Side-chain changes in a minibinder against corrinoid adenosyltransferase

The starting design is a 74-residue minibinder that rests mainly its first and third helices against a corrinoid adenosyltransferase from Prevotellaceae.

Target sequence: MKLYTRHGDTGQTTLVGGKRVMKDDIRIAVCGDLDELNAHIGMLLSFGVPERELNVLIRVQQQLFHIGGELSNPDFAMPSHLTAADIAQLEQCVDTLQKETPEPETFVLPGGCTAAAESHVCRTVARRAERSIVAMSHEYRVEPLILQFINRLSDYFFVLALNLNFITSIDEKKLYITCK

Starting binder: GYDDPEEREQAQREASMFWFEAAYAAAGEAKSDEEFVALMREAQKKYLKEFGLEPEDFKPTEDQILMLRDVFGQ

This is the structural model for those sequences.
């Protein structure tokens, strides 16, 4: 099996019938951002997380894949993949981690153990994916639950990073704030 | 068939989820747009039947199918 075809070398997708889109199409860009986020979640998992969070993250990976499929064709005649229950479930995951994690006293720099640092990377990539989905929404209908999910997901990665440093006893780097 | 609209919508979600997974696999295997469309039409028939749906419950156009090749293609 050959892993490359050179069809994308000119900035265009495969040309058949003259109806192809450019690689800078916002739908392609959104799907690429979601794919990158999903790959970073894979890297986060490779560094190790508790089993409960492993199960959450595998579910998120499946959800991101299907969100990408949905956003590739915003005019599909089908119900959206996400439901309100999916959002509520993710919110419960955030709340649970938050209860188990001390609140930081001041601003903390992204970092710590390798898994926490990668969780912060996932957070920032999710925020970039959110911006590209918002940009897409100017031209195409986007299910509002998708934006809620991505936004909440960045909250999940933030609290996960804090939790991972807490359970591994890593002192987070803090930015001194001179109050005067 | 489904008489309850919510049960029909859930069946449509599930069928489309498997169909998207088939699109990812087909994007790696198909040698042409025609082959990709044929693989996706076969997957469509399979999942409509598996989930007790009618053709009108999920009718992607050829352009919508080919967009998935662009998205999932390497």
């Amino acid at each position: 099996m050959k892993l490359y075809t050179r069809h994308g070398d000119t900035g265009q997708t495969t040309l058949v019938g003259g109806k192809r889109v450019m690689k800078d199409d916002i739908r392609i860009a959104v799907c690429g951002d979601l794919d990158e986020l999903n790959a970073h979640i894979g890297m986060l998992l490779s560094f190790g997380v508790p089993e409960r969070e492993l199960n959450v993250l595998i579910r998120v990976q499946q959800q991101l894949f299907h969100i990408g499929g949905e956003l590739s064709n915003p005019d599909f005649a089908m119900p959206s993949h996400l439901t309100a229950a999916d959002i509520a479930q993710l919110e419960q995951c955030v709340d649970t981690l938050q209860k188990e994690t001390p609140e930081p006293e001041t601003f903390v720099l992204p970092g710590g153990c390798t898994a926490a640092a990668e969780s912060h990377v996932c957070r920032t990539v999710a925020r970039r994916a959110e911006r590209s989905i918002v940009a897409m929404s100017h031209e195409y209908r986007v299910e509002p639950l998708i934006l809620q999910f991505i936004n909440r997901l960045s909250d999940y990665f933030f609290v996960l990073a804090l939790n991972l440093n807490f359970i591994t006893s890593i002192d987070e780097k803090k930015l001194y704030i001179t109050c005067k | 068939g489904y008489d309850d609209p919510e049960e029909r919508e859930q069946a449509q979600r599930e069928a489309s989820m498997f169909w998207f997974e088939a699109a990812y696999a087909a994007a790696g295997e198909a040698k042409s747009d025609e082959e990709f469309v044929a693989l996706m039409r076969e997957a469509q028939k399979k999942y409509l039947k598996e989930f007790g749906l009618e053709p009108e419950d999920f009718k992607p156009t050829e352009d919508q199918i080919l967009m998935l090749r662009d998205v999932f293609g390497q």

Binder helix 1 lies across target F65, H66 and the loop from F76 to H81. Helix 3 reaches target S72 and N73 and a neighboring patch made of V21, R27, I28 and C31. However plausible they look, all structures and binding effects here are computed, not measured.

E9V/S16M/F20H yields a binder predicted to grip the target more firmly than the starting design. V9 keeps the contact with target P79, and the longer M16 reaches target F76 as well as M78. H20 covers less surface than phenylalanine but hydrogen bonds to the backbone of target G69. Credit can't be split, and all three changes enter the running best.

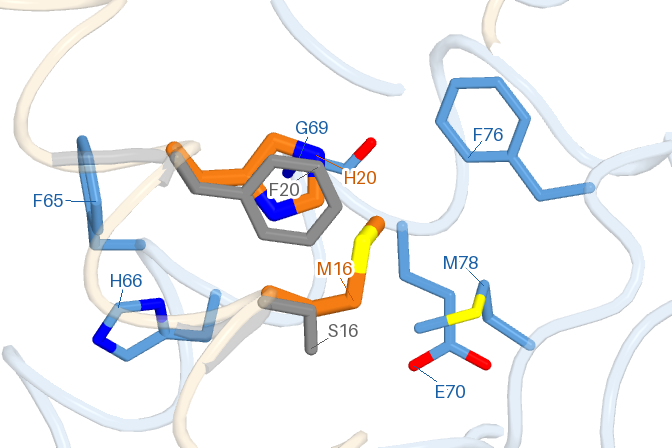
F20H and S16M near target F65, G69, F76 and M78, with old side chains gray, new ones orange and target residues blue. Each close-up shows one of several predicted models, with close polar atoms joined by dashes; the text counts only contacts that most of the models share.

Against the running best, the M17A/F58M/K59S variant loses heavily on predicted affinity. Beforehand, M17 touches target H66 and H81, F58 lies against target F76 and M78, and K59 has no lasting partner. Losing the aromatic ring may matter, but the variant can't be placed reliably enough to tell.

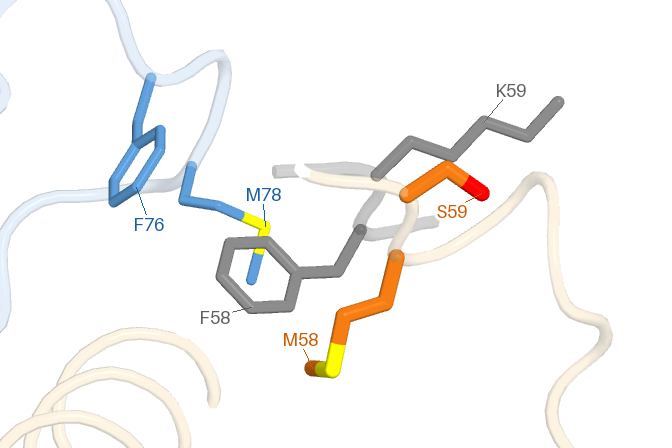
F58M and K59S overlaid on the earlier pose, beside target F76 and M78.

The binder bearing G28V/D70Q is modelled to engage the target far less tightly than the running best does. G28 makes no consistent contact, and D70 rests on target T13. No dependable binding arrangement emerges, and these sparse contacts don't explain the loss.

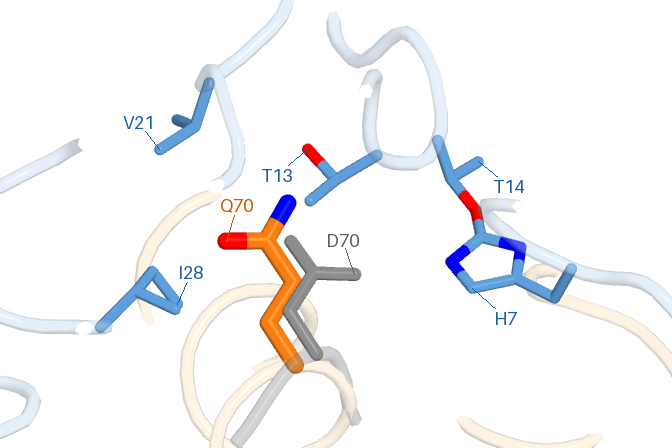
D70Q overlaid on the earlier pose, near target T13, V21 and I28.

E21Y/D33T/R69Y is expected to lower affinity sharply. D33 and R69 only graze the target, whereas E21 contacts target F65 and hydrogen bonds to H66. A bulky tyrosine might fit poorly there, though the variant's placement is uncertain.

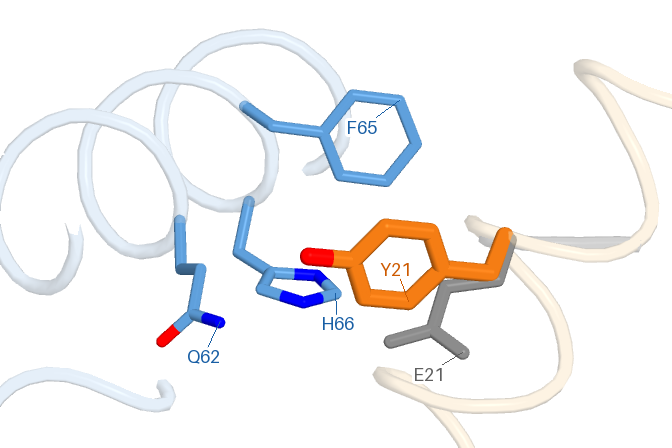
E21Y overlaid on the earlier pose, with target Q62, F65 and H66.

Next is H20F/M67F/R69F. Predicted call: greatly reduces binding, with no trustworthy pose. H20F restores the starting residue, and R69 merely brushes target H7. My suspicion falls on M67, whose flexible chain fits among target R27, I28 and S72, where a rigid ring may not.

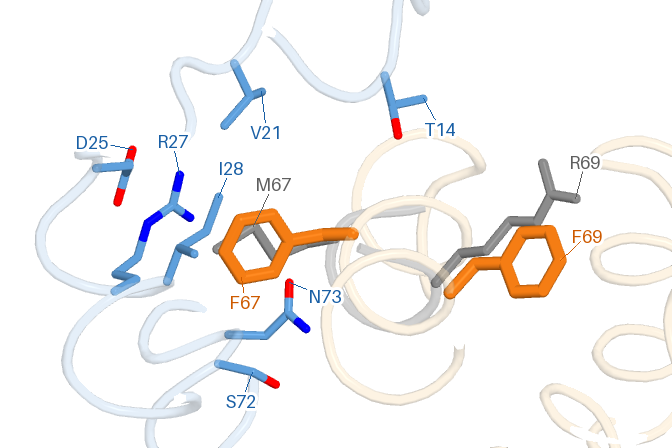
M67F and R69F with target V21, R27, I28 and S72.

F58L/D70M/F72V yields a binder with a much weaker predicted grip than the running best. L58 still touches target F76 and M78, and M70 adds target T14 and V21 to the T13 contact. V72, however, falls short of target F65, so the lost contact between aromatic rings is a plausible cause.

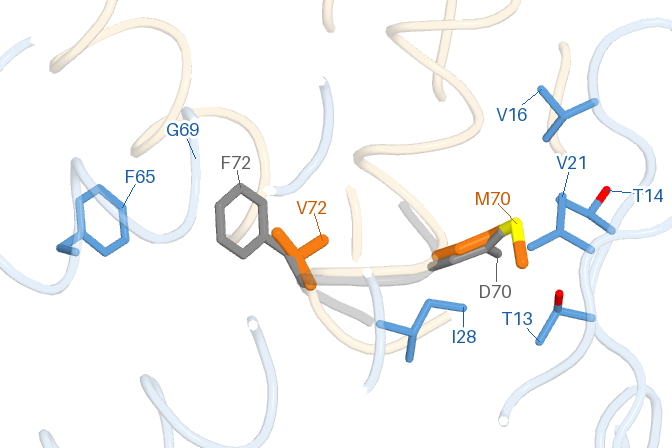
D70M and F72V with target T13, T14, V21 and F65.

Against the running best, the F58L/M67F variant loses badly on computed affinity and can't be positioned with confidence. It shrinks the side chain facing target F76 and M78 and puts a ring where methionine meets target R27, I28 and S72. Both changes appear in earlier losers, and either could be responsible.

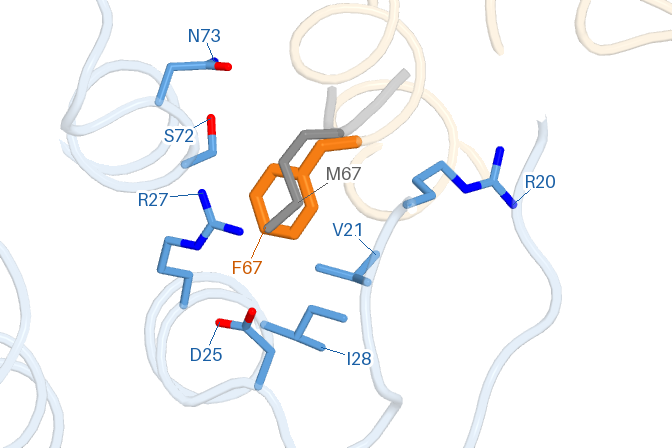
M67F among target R27, I28, S72 and N73.

The binder bearing E21S/D63I/M67Y is predicted to engage the target far less tightly than the running best. D63 has no stable contact to lose. Serine may be too short to keep E21's hydrogen bond to target H66, and tyrosine may crowd target R27 and I28, but without a reliable pose both are guesses.

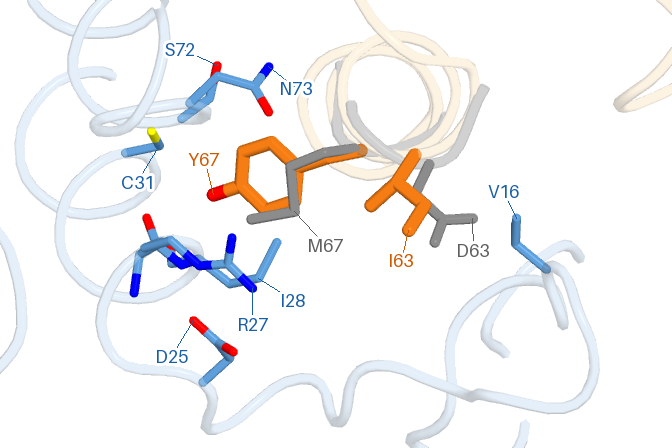
M67Y and D63I overlaid on the earlier pose, near target V16, R27, I28 and S72.

D3S/V9E/M17A is expected to raise affinity, and it becomes the running best. Binder position 3 stays off the interface, the restored E9 still touches target P79, and A17 stays near target H66 while giving up H81. The contacts don't explain the gain, but they suggest that a large residue at 17 is dispensable.

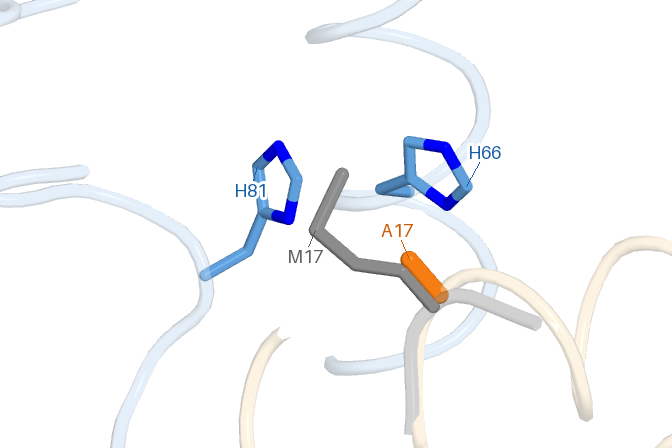
M17A beside target H66 and H81.

Now consider F58L/L68H/F72M. Predicted call: strongly reduces binding, leaving the pose unresolved. The rings that meet target M78 and F65 both go, and a polar histidine replaces a leucine skimming target G69, S72 and N73. Poorer hydrophobic packing is a reasonable inference.

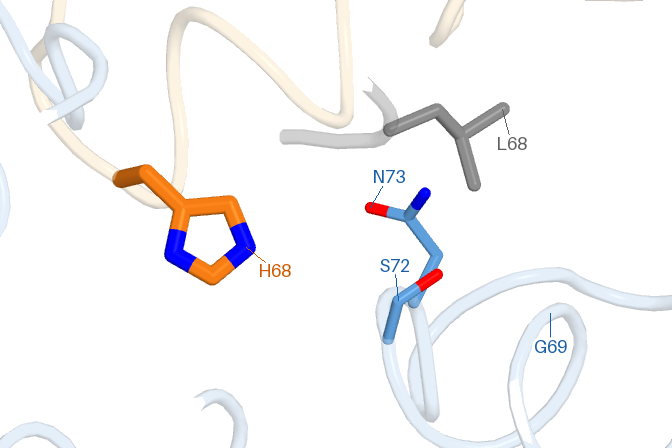
L68H overlaid on the earlier pose, by target G69, S72 and N73.

E62D/D70L yields a binder predicted to grip more firmly than the running best, and both changes carry forward. Binder position 62 has no regular contact either way. L70 trades aspartate's hydrogen bond to target T13 for packing against target V21 and I28. That nonpolar match probably drives the gain, even though hydrogen bonds from E21 to target H66 and from Q64 to target D75 also disappear.

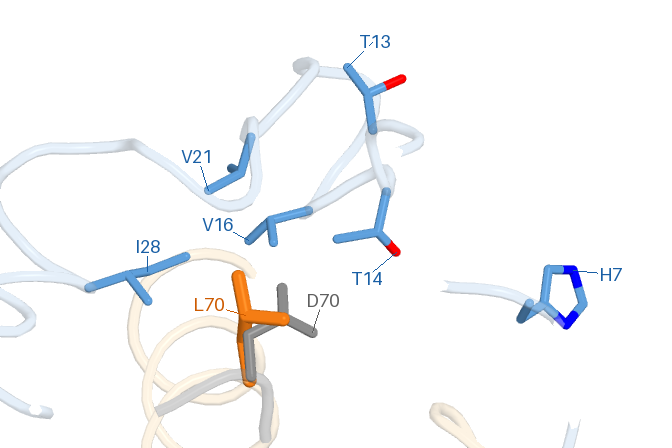
D70L with target T13, V21 and I28.

Against the running best, the R13T/E21T variant loses by a wide margin on predicted affinity. The new threonine at 13 still touches target H81 but lacks arginine's hydrogen bond to the target S80 backbone. T21 leaves target H66 and only grazes F65. Threonine seems too short for either job.

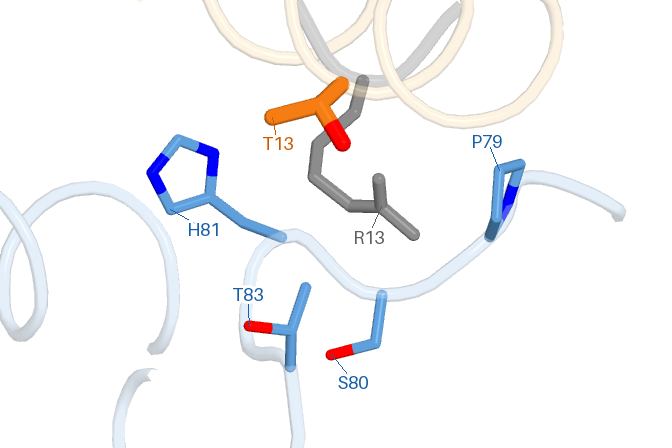
R13T beside target P79, S80 and H81.

The binder bearing Q12M/H20F is modelled to engage the target about as tightly as the running best, and isn't kept. M12 retains target P79 but drops M78. H20, which by now hydrogen bonds to target H66, gives way to a ring spread over target H66, G69, E70, F76 and M78. Broader packing may offset the lost bond.

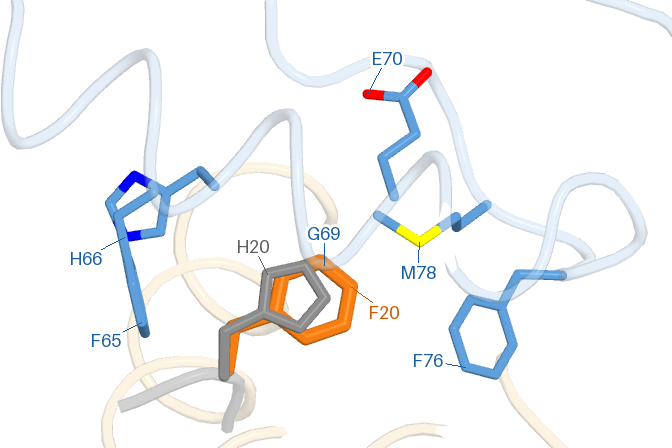
H20F with target H66, G69, E70, F76 and M78.

Q64I/L70M/F72Q is expected to lower affinity steeply, and no credible pose results. All three sites are in use beforehand: Q64 on target N73 and F76, L70 on target V21 and I28, and F72 on target F65. Polar glutamine is probably a poor substitute for that ring, but the effects can't be separated.

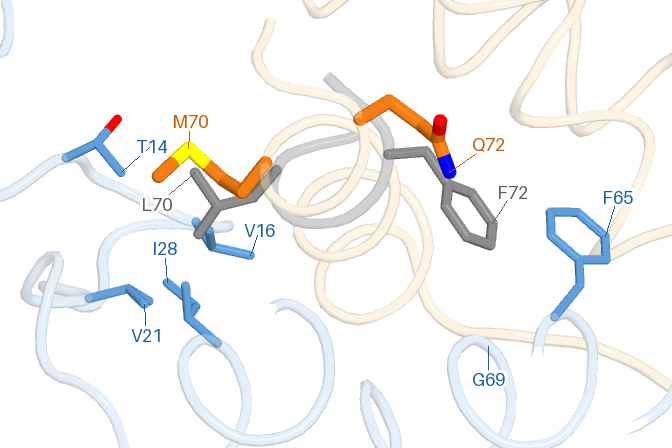
L70M and F72Q overlaid on the earlier pose, near target V21, I28 and F65.

Take A17L/M67I/L68Y next. Predicted call: greatly reduces binding. L17 packs against target H66 and H81, and Y68 against target G69 and N73, where their predecessors make only glancing contact. I67 keeps target S72 and N73 but loses R27. The shorter reach of branched isoleucine may be the problem, and the added contacts don't rescue the variant.

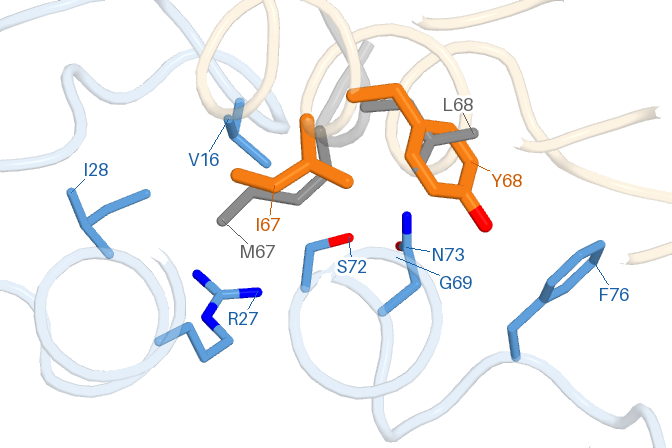
M67I and L68Y with target R27, G69, S72 and N73.

Y24R/F72G yields a binder whose computed grip is far weaker than the running best's. Both original rings lean on target F65. Replacing one with a charge and deleting the other likely dismantles that hydrophobic cluster, although the variant's pose is too uncertain to confirm it.

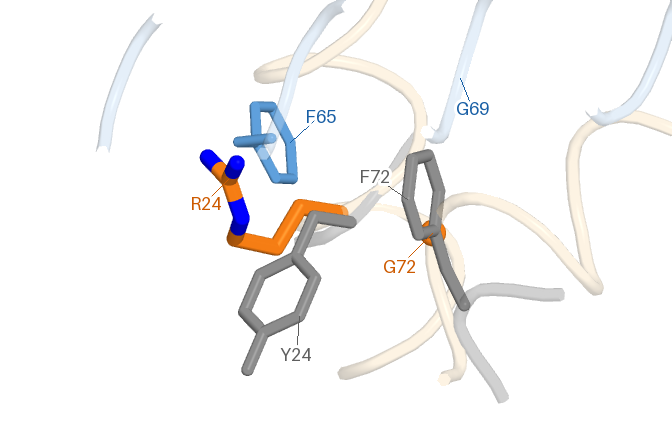
F72G and Y24R overlaid on the earlier pose, beside target F65 and G69.

Against the running best, the A17L/E21A/F58W variant loses on predicted affinity. L17 again reaches target H66 and H81, but A21 lets go of target H66, and W58 holds target M78 without F76. Either loss could contribute, and the bigger ring buys no extra coverage.

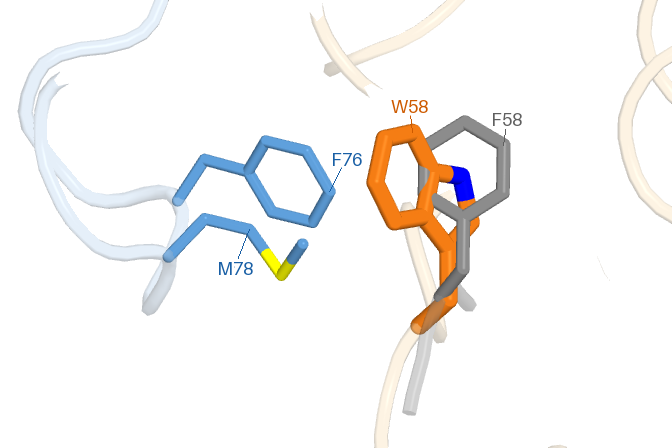
F58W beside target F76 and M78.

The binder bearing E9G/D63E/Q64M is predicted to engage the target far less tightly than the running best, and its pose shifts. G9 loses target P79, and E63 loses a faint touch on target V16 and G17. M64 gives up packing on target N73 and F76, along with the hydrogen bond from its own backbone to N73. Glutamine may help seat helix 3, though it isn't tested alone.

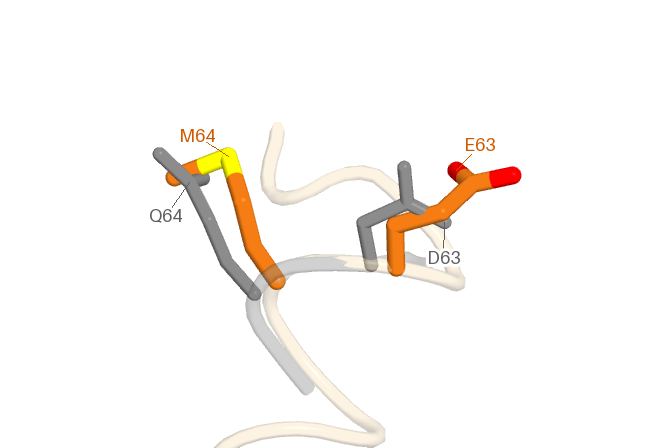
Q64M and D63E, with the old binder overlaid on the new pose.

The best design overall is the one reached with E62D/D70L. It differs from the start by D3S/S16M/M17A/F20H/E62D/D70L and is predicted to bind far better, through a confidently modelled interface.

Final binder: GYSDPEEREQAQREAMAFWHEAAYAAAGEAKSDEEFVALMREAQKKYLKEFGLEPEDFKPTDDQILMLRLVFGQ

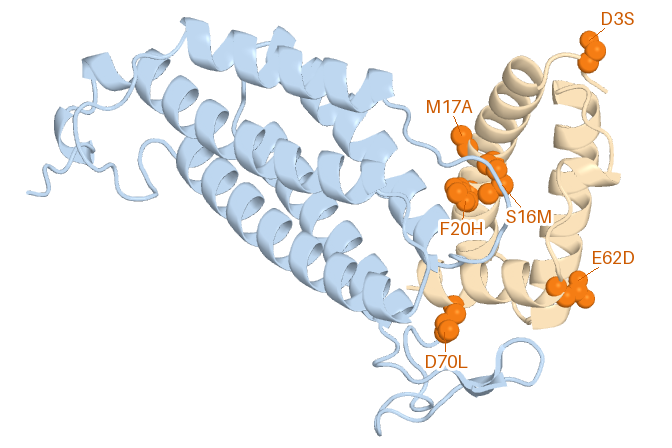
The final complex, with the target pale blue, the binder pale orange and side chains that differ from the start as orange spheres.

Since every variant bundles changes, the preferences at individual positions are inferences. The predictions favor hydrophobic cover for three target patches: aromatic Y24 and F72 against target F65; M16, F58 and P60 against the target's F76 and M78 loop; and L70 and V71 against the surface formed by target V21, I28 and C31. They also favor a long, unbranched methionine at binder position 67, glutamine at 64 beside target N73, and arginine at 13 reaching the target S80 backbone. Near target H66, binder position 20 appears to accept histidine or phenylalanine, alanine suffices at 17, and glutamate is best kept at 21. The changes to avoid, judging by the predicted losses, are rings or branching at 67, shorter side chains at 13 and 21, and replacing the aromatics at 24, 58 and 72.